Side-chain swaps in a minibinder against a MarR-type protein

The target is an HTH marR-type domain-containing protein from Microbacteriaceae.

Target sequence: MPDTSLATDLRVAVARLSRTLRAQKVDASMTDGQFSALARLHREGAMTLAELSRQDGVTPPSMTKSIAVLVDRGLVSKVDHGDDRRKVLLAATPAGATFVEETRRRRDDWLSPRLTTLTATERRTLAEATEIMRRLAQQ

Starting binder sequence: SGRPLTRRQRRLLRRFIRFLRRYARNYGPRDQRAVDDLEQFARNPDVTIEQLREHFRARAGPRPARFFDAFLDWLREN

This is the structural model for those sequences.
Amino acid sequence: MPDTSLATDLRVAVARLSRTLRAQKVDASMTDGQFSALARLHREGAMTLAELSRQDGVTPPSMTKSIAVLVDRGLVSKVDHGDDRRKVLLAATPAGATFVEETRRRRDDWLSPRLTTLTATERRTLAEATEIMRRLAQQ
Amino acid sequence: SGRPLTRRQRRLLRRFIRFLRRYARNYGPRDQRAVDDLEQFARNPDVTIEQLREHFRARAGPRPARFFDAFLDWLREN
């Protein structure tokens, strides 16, 4: 089936590009899982550890370890939910938000000059592919 | 503000400075020295948040300074 070849090629290409982008870190000691959790809290706002674990696709014990590091570093805080004291919400601090923004800037600064080497047709094709990839990742 | 940090604020500051040192490894010797200087300056029991801000801004590059500013803004309210 033709789609089997595309699936293999896409998986390999995405993995390679993703690895290179993740290497553009503000702090090399921060794991991809720790950054993912912080970035989600920054983007989507405060949530419980259970919600964060589910959305990032990691176990609660793994997320607990990641959050402990982020809290110790002052990038995430635990906040009480005013209406439900049985729930502890995790939130990105202002320093956490700044850290995510700086990391994203570094990755964009690495990528943007490389995109200028592409033809207009290639850039358009890549933009269209990006939309498709975004849709596939939401499933 | 012009008042010394609370005991809780000092604890949070020490934790953040430990991470700031790791963060500064991504920038170079100037910023690494700035964090060393900051850690020593922060040992003053009468130090204020604004003194910490000014001390680091004078020594660090703009992005580490912004990172520390964001922490201090949060610290003032906590």
């Amino acid at each position: 089936m033709p789609d089997t070849s595309l699936a293999t090629d896409l998986r390999v290409a995405v993995a390679r590009l993703s690895r290179t982008l993740r290497a553009q870190k503000v702090d090399a000691s921060m794991t991809d899982g720790q950054f993912s959790a912080l970035a989600r809290l920054h983007r989507e706002g405060a949530m419980t550890l259970a919600e964060l674990s589910r959305q990032d696709g990691v176990t609660p014990p793994s997320m607990t370890k990641s959050i402990a590091v982020l809290v110790d570093r002052g990038l995430v805080s635990k906040v009480d939910h005013g209406d439900d004291r049985r729930k502890v919400l995790l939130a990105a601090t202002p320093a956490g938000a700044t850290f995510v923004e700086e990391t994203r800037r570094r990755r964009d600064d690495w990528l943007s000059p490389r995109l200028t080497t592409l033809t207009a047709t290639e850039r358009r094709t890549l933009a269209e592919a990006t939309e498709i990839m975004r849709r596939l990742a939401q499933q | 503000s012009g008042r010394p940090l609370t005991r809780r604020q000092r604890r949070l500051l020490r934790r953040f400075i430990r991470f700031l040192r790791r963060y500064a490894r991504n920038y170079g010797p100037r910023d690494q020295r700035a964090v060393d200087d900051l850690e020593q300056f922060a040992r003053n029991p009468d130090v204020t948040i604004e003194q910490l801000r000014e001390h680091f801004r004078a020594r660090a590059g703009p992005r580490p300074a912004r990172f520390f500013d964001a922490f201090l803004d949060w610290l003032r309210e906590n």

All structures and binding outcomes here are computational predictions, and none has been measured.

What happens when the starting binder, the running best by default, takes F19W and W74V together?

Prediction: The pair is predicted to weaken binding. In the binder's first helix, Phe19 rests against target Asp27, Arg73, Leu75 and Phe99, while Trp74 in its fourth helix covers target Ser77, Thr93 and Pro94. The mutant cannot be placed reliably on the target. Added bulk at 19 or lost surface at 74 could be responsible, and neither swap is kept.

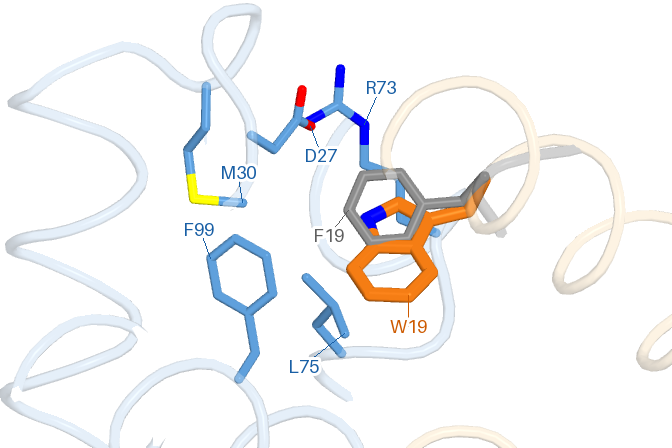
F19W overlaid on the earlier pose, with the old side chain gray, the new one orange, and target Asp27, Met30, Arg73, Leu75 and Phe99 blue. The close-ups each come from a single predicted structure, whose polar contacts are dashed; the text follows the consensus of the predictions, so the two can differ.

How does the binder respond to A70W in its fourth helix?

Prediction: Predicted binding is reduced. Binder Ala70 lies against target Pro94, and with tryptophan there the model finds no dependable bound arrangement. A spot that suits a methyl group probably lacks room for an indole, so alanine stays.

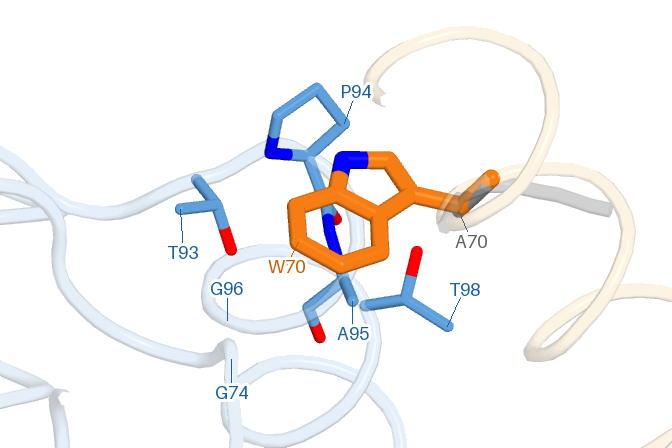
A70W overlaid on the earlier pose, near target Thr93, Pro94, Ala95 and Thr98.

What does Y23M do in the binder's first helix?

Prediction: This mutant is predicted to bind more weakly. Binder Tyr23 contacts Val26 in a target loop, whereas methionine's position is uncertain. A long, flexible chain may settle against that loop less readily than a rigid ring. The swap is dropped.

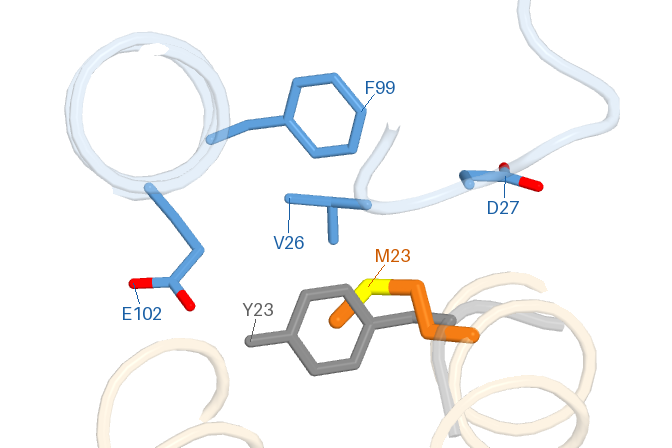
Y23M with target Val26, Asp27, Phe99 and Glu102.

What follows from Y27Q, in the loop after that helix?

Prediction: Predicted affinity is lower. Binder Tyr27 hydrogen-bonds to target Glu102 and Arg106, and the mutant yields no trustworthy complex. Glutamine can also form hydrogen bonds, but it may lack the reach and stiffness to make these. Tyrosine is retained.

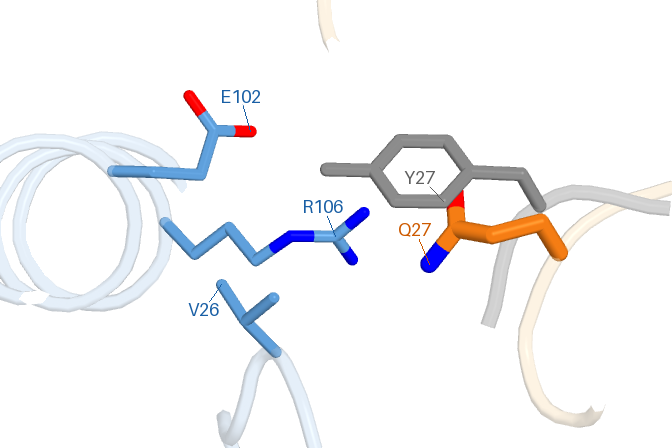
Y27Q overlaid on the earlier pose, with target Val26, Glu102 and Arg106.

How do N26Y and R66Q fare in combination?

Prediction: The combination is computed to be unfavorable. Binder Asn26 touches target Val26 and hydrogen-bonds to its backbone, and binder Arg66 forms a salt bridge with target Glu101. The swaps remove a compact amide and a positive charge. Either loss could matter, since the mutant's placement is unresolved, and both are set aside.

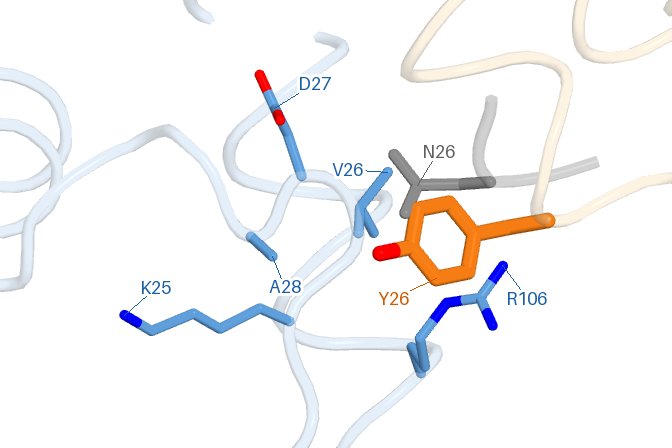
N26Y beside target Lys25, Val26, Asp27 and Ala28.

What is the effect of F16V in the binder's first helix?

Prediction: The swap is predicted to weaken binding. Binder Phe16 leans on target Ala95, and valine may be too short to span that gap, though there is no reliable mutant structure to confirm it. The starting binder remains the running best.

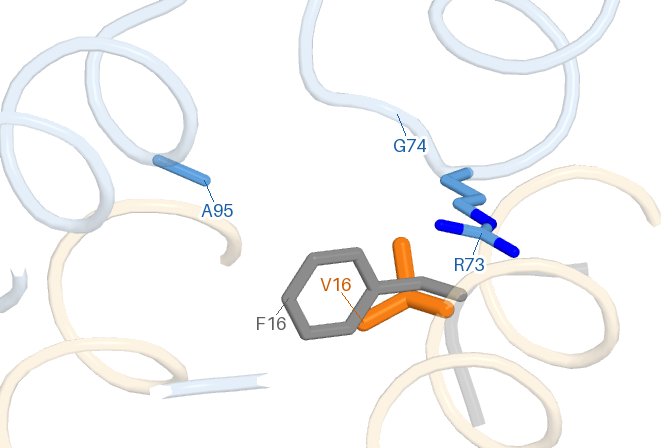
F16V overlaid on the earlier pose, with target Arg73, Gly74 and Ala95.

What happens with R63F and F67L, one turn apart in the binder's fourth helix?

Prediction: Predicted binding is greatly improved. Binder Arg63 lies against target Arg105, bringing two positive charges together, whereas Phe63 settles against target Val26, Thr98 and Glu102. Binder Phe67 contacts target Leu75, Ala95, Thr98 and Phe99, and the smaller Leu67 keeps Ala95 and Thr98. Elsewhere, binder Arg66 moves its salt bridge from target Glu101 to Glu102, binder Asn26 stops packing against target Val26, and binder Tyr27 loses its hydrogen bond to target Glu102.

Trading charge repulsion for nonpolar packing is a plausible explanation, but the swaps arrive together and neither can take the credit alone. Both are carried into the new running best.

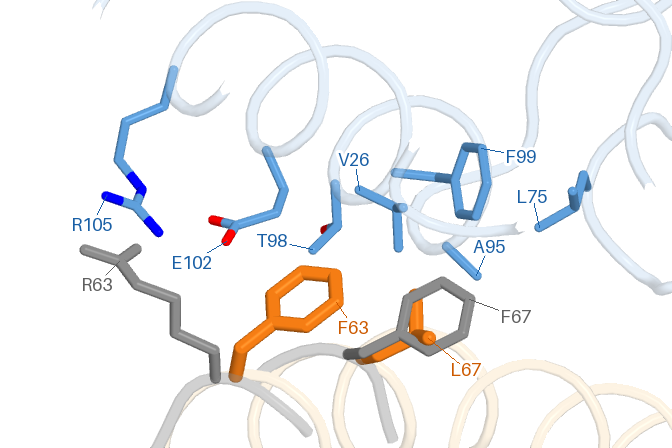
R63F and F67L with target Val26, Leu75, Ala95, Thr98, Phe99, Glu102 and Arg105.

How does this running best respond to L67A with F71V?

Prediction: Predicted affinity is much lower. Binder Leu67 meets target Ala95 and Thr98, while binder Phe71 only grazes that alanine. The mutant has no well-defined bound position. Shrinking both side chains probably leaves this face of the helix underpacked, although their shares cannot be separated. Neither swap is kept.

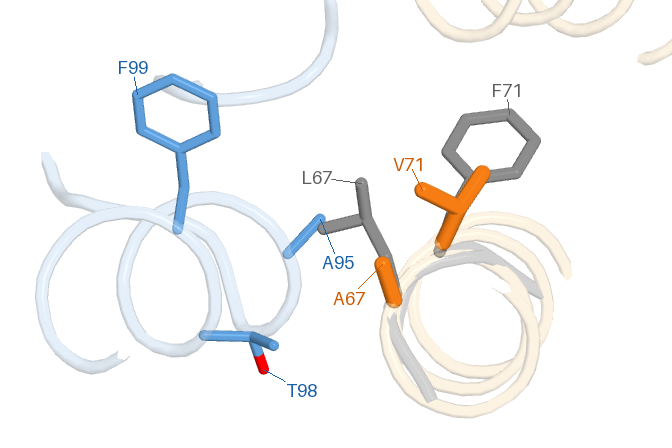
L67A and F71V overlaid on the earlier pose, with target Ala95, Thr98 and Phe99.

What does F63I do on its own?

Prediction: The mutant is predicted to bind far more weakly. Binder Phe63 spans target Val26, Thr98 and Glu102, and the isoleucine version cannot be docked with confidence. Being nonpolar seems insufficient here, perhaps because bridging the target's loop and helix takes a broad ring. Phenylalanine stays.

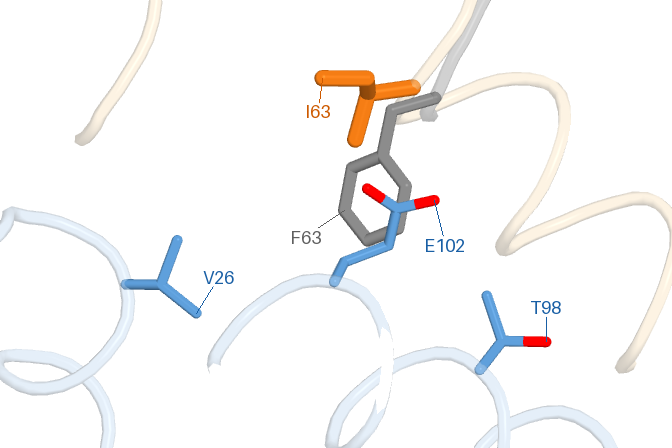
F63I among target Val26, Thr98 and Glu102.

What comes of making F19D and Y23D together?

Prediction: The pair is computed to be strongly unfavorable. In the running best, binder Phe19 contacts target Arg73, Leu75 and Phe99, and binder Tyr23 contacts target Val26. No credible complex emerges for the mutant. Carboxylates would likely be costly beside these nonpolar residues and near target Asp27, but either swap could dominate. Both are discarded.

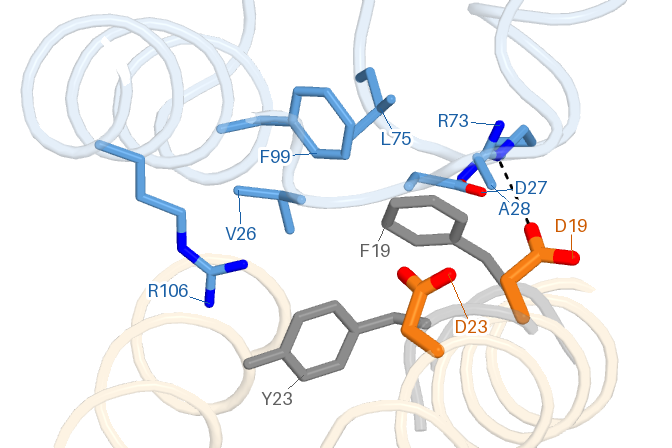
F19D and Y23D with target Val26, Asp27, Arg73, Leu75 and Phe99.

How does the single swap F19Q fare?

Prediction: Predicted binding is reduced. Binder Gln19 keeps the ring's contact with target Arg73 but gives up Leu75 and Phe99. New contacts form between binder Phe16 and target Gly74, and between binder Tyr23 and target Asp27. It is tempting to blame the lost nonpolar packing, but these contacts alone do not establish the cause. The running best stands.

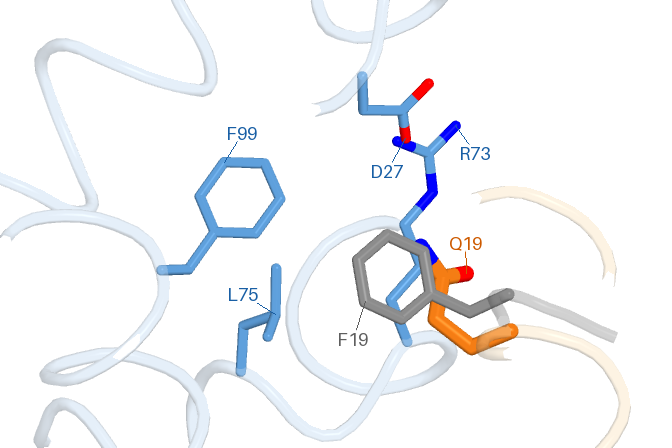
F19Q with target Asp27, Arg73, Leu75 and Phe99.

What is the effect of A70D?

Prediction: It is predicted to weaken binding sharply. Binder Ala70 now fits against both Pro94 and Ala95 of the target, and aspartate leaves the binding geometry in doubt. Together with A70W, this suggests a snug, nonpolar spot that tolerates added bulk or charge poorly. Alanine is retained.

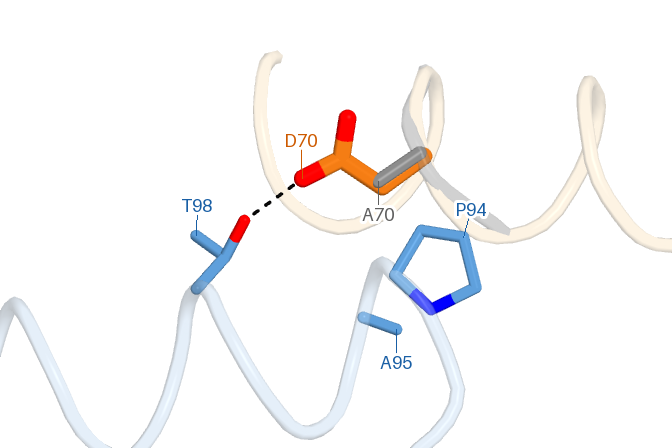
A70D facing target Pro94, Ala95 and Thr98.

How does F16L compare with the running best?

Prediction: Its predicted affinity is far lower. Binder Phe16 reaches target Ala95, while no firm contacts can be assigned to leucine. As with valine, an aliphatic side chain fails to replace the ring, which points to a need for its length or flat shape. The swap is dropped.

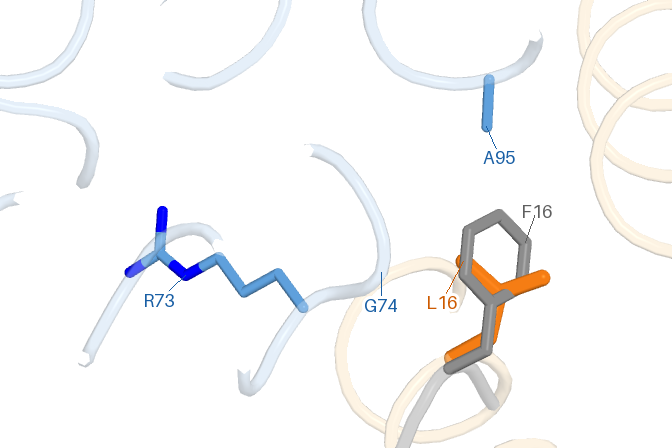
F16L near target Arg73, Gly74 and Ala95.

What happens with F19N?

Prediction: Predicted binding is essentially unchanged. Binder Asn19 holds on to target Arg73 and loses Leu75 and Phe99, while binder Tyr23 picks up target Asp27. Glutamine makes nearly the same contacts, so they do not explain why the two amides differ. The ring appears dispensable here, but with no gain the running best keeps Phe19.

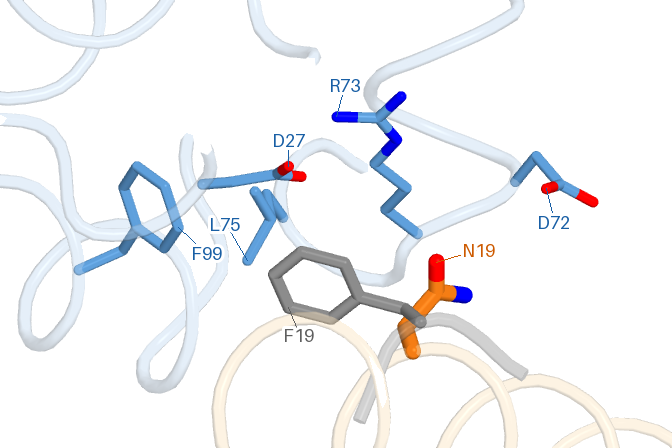
F19N with target Asp27, Asp72, Arg73, Leu75 and Phe99.

What does R22S do in the binder's first helix?

Prediction: The swap is predicted to strengthen binding. In the running best, Arg22 places its positive charge near target Arg73. Binder Ser22 instead hydrogen-bonds to target Asp27 and Ser29. The benefit probably comes from relieving repulsion while offering the target loop a well-placed hydroxyl. This mutant becomes the running best.

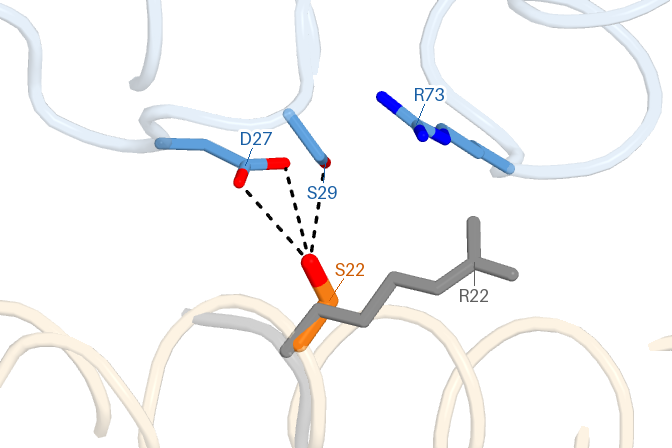
R22S with target Asp27, Ser29 and Arg73.

How does the binder then respond to Y27W?

Prediction: Predicted binding is greatly reduced. Binder Tyr27 lies along target Arg106 and hydrogen-bonds to it, whereas Trp27 makes no persistent contact with the target. With glutamine also unfavorable, the site seems to prefer tyrosine's particular combination of ring and hydroxyl. Tyrosine stays.

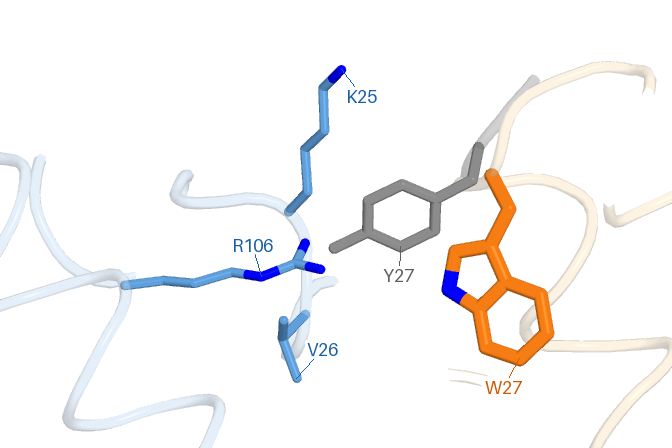
Y27W beside target Lys25, Val26 and Arg106.

What follows from Y23V?

Prediction: This mutant is predicted to bind more tightly. Where binder Tyr23 touches target Val26, Val23 touches target Asp27. Binder Asn26 also regains its packing against target Val26 and forms hydrogen bonds to the backbone of target Lys25 and Val26. A compact nonpolar side chain may let the helix sit closer to this loop, which the longer methionine, tried in the starting binder, might not allow. The swap joins the running best.

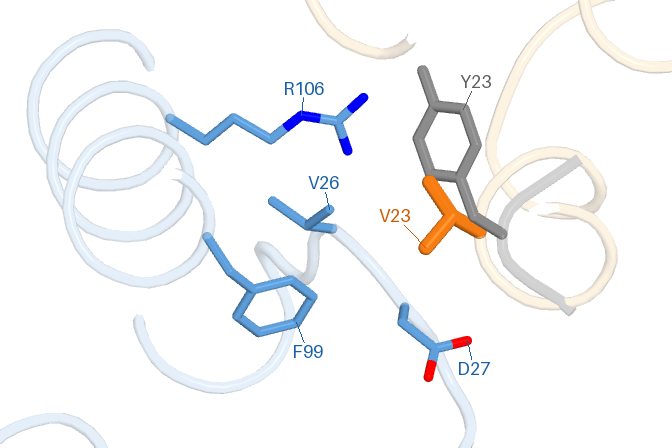
Y23V with target Val26, Asp27, Phe99 and Arg106.

What is the effect of F16Y?

Prediction: It is computed to be highly unfavorable. Binder Tyr16 keeps phenylalanine's contact with target Ala95 and adds Arg73 and Gly74. Meanwhile, binder Tyr27 gains a hydrogen bond to target Glu102 but no longer packs against target Arg106. These changes do not clearly explain so large a drop, though burying a hydroxyl without a partner could contribute. Phenylalanine is kept.

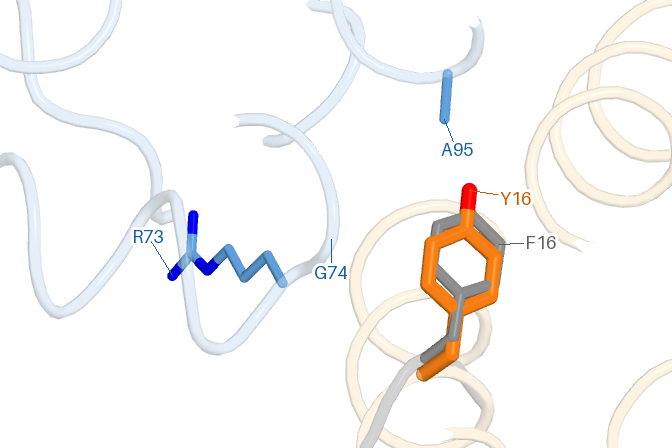
F16Y with target Arg73, Gly74 and Ala95.

How does R18N fare in the binder's first helix?

Prediction: Predicted affinity is about the same. Binder Arg18 forms a salt bridge with target Asp72 in the starting design, but only brushes it in the running best, and Asn18 has no lasting target contact. There is apparently little to lose, and the swap is not carried forward.

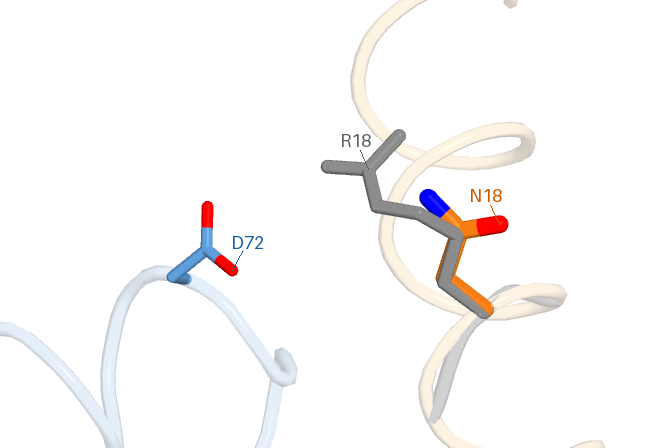
R18N near target Asp72.

The best design overall carries R22S, Y23V, R63F and F67L. Its interface is modelled with confidence, and it is predicted to bind far more tightly than the starting binder.

Final binder sequence: SGRPLTRRQRRLLRRFIRFLRSVARNYGPRDQRAVDDLEQFARNPDVTIEQLREHFRARAGPFPARLFDAFLDWLREN

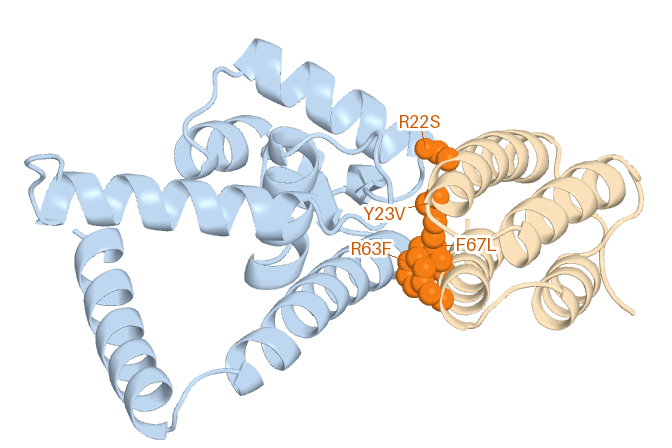
The whole final complex, with the target pale blue, the binder pale orange and the side chains that differ from the start as orange spheres.

On the binder's fourth helix, the predictions favor a closely fitted nonpolar face. This means an aromatic Phe63 against target Val26, Thr98 and Glu102, accompanied by Leu67 against target Ala95 and Thr98, and a small Ala70 over target Pro94 and Ala95. Binder Trp74 covers target Ser77, Thr93 and Pro94, and binder Arg66 pairs with target Glu102, although neither is tested alone.

On the binder's first helix and the following loop, they favor Phe16 against target Ala95, Tyr27 against target Arg106, and compact residues along the target loop from Lys25 to Ser29: a hydroxyl at binder position 22, valine at 23 and probably the amide at 26. Binder position 19 accepts phenylalanine or asparagine, and position 18 arginine or asparagine, with binder Arg15 supplying the salt bridge to target Asp72 in the final model.

The predictions argue against bulk or negative charge at binder position 70, aliphatic replacements for the rings at 16 and 63, a hydroxyl at 16, glutamine at 19, glutamine or tryptophan at 27, paired aspartates at 19 and 23, and shrinking 67 and 71 together. They also suggest avoiding arginine at binder positions 22 and 63, where it faces the target's own Arg73 and Arg105.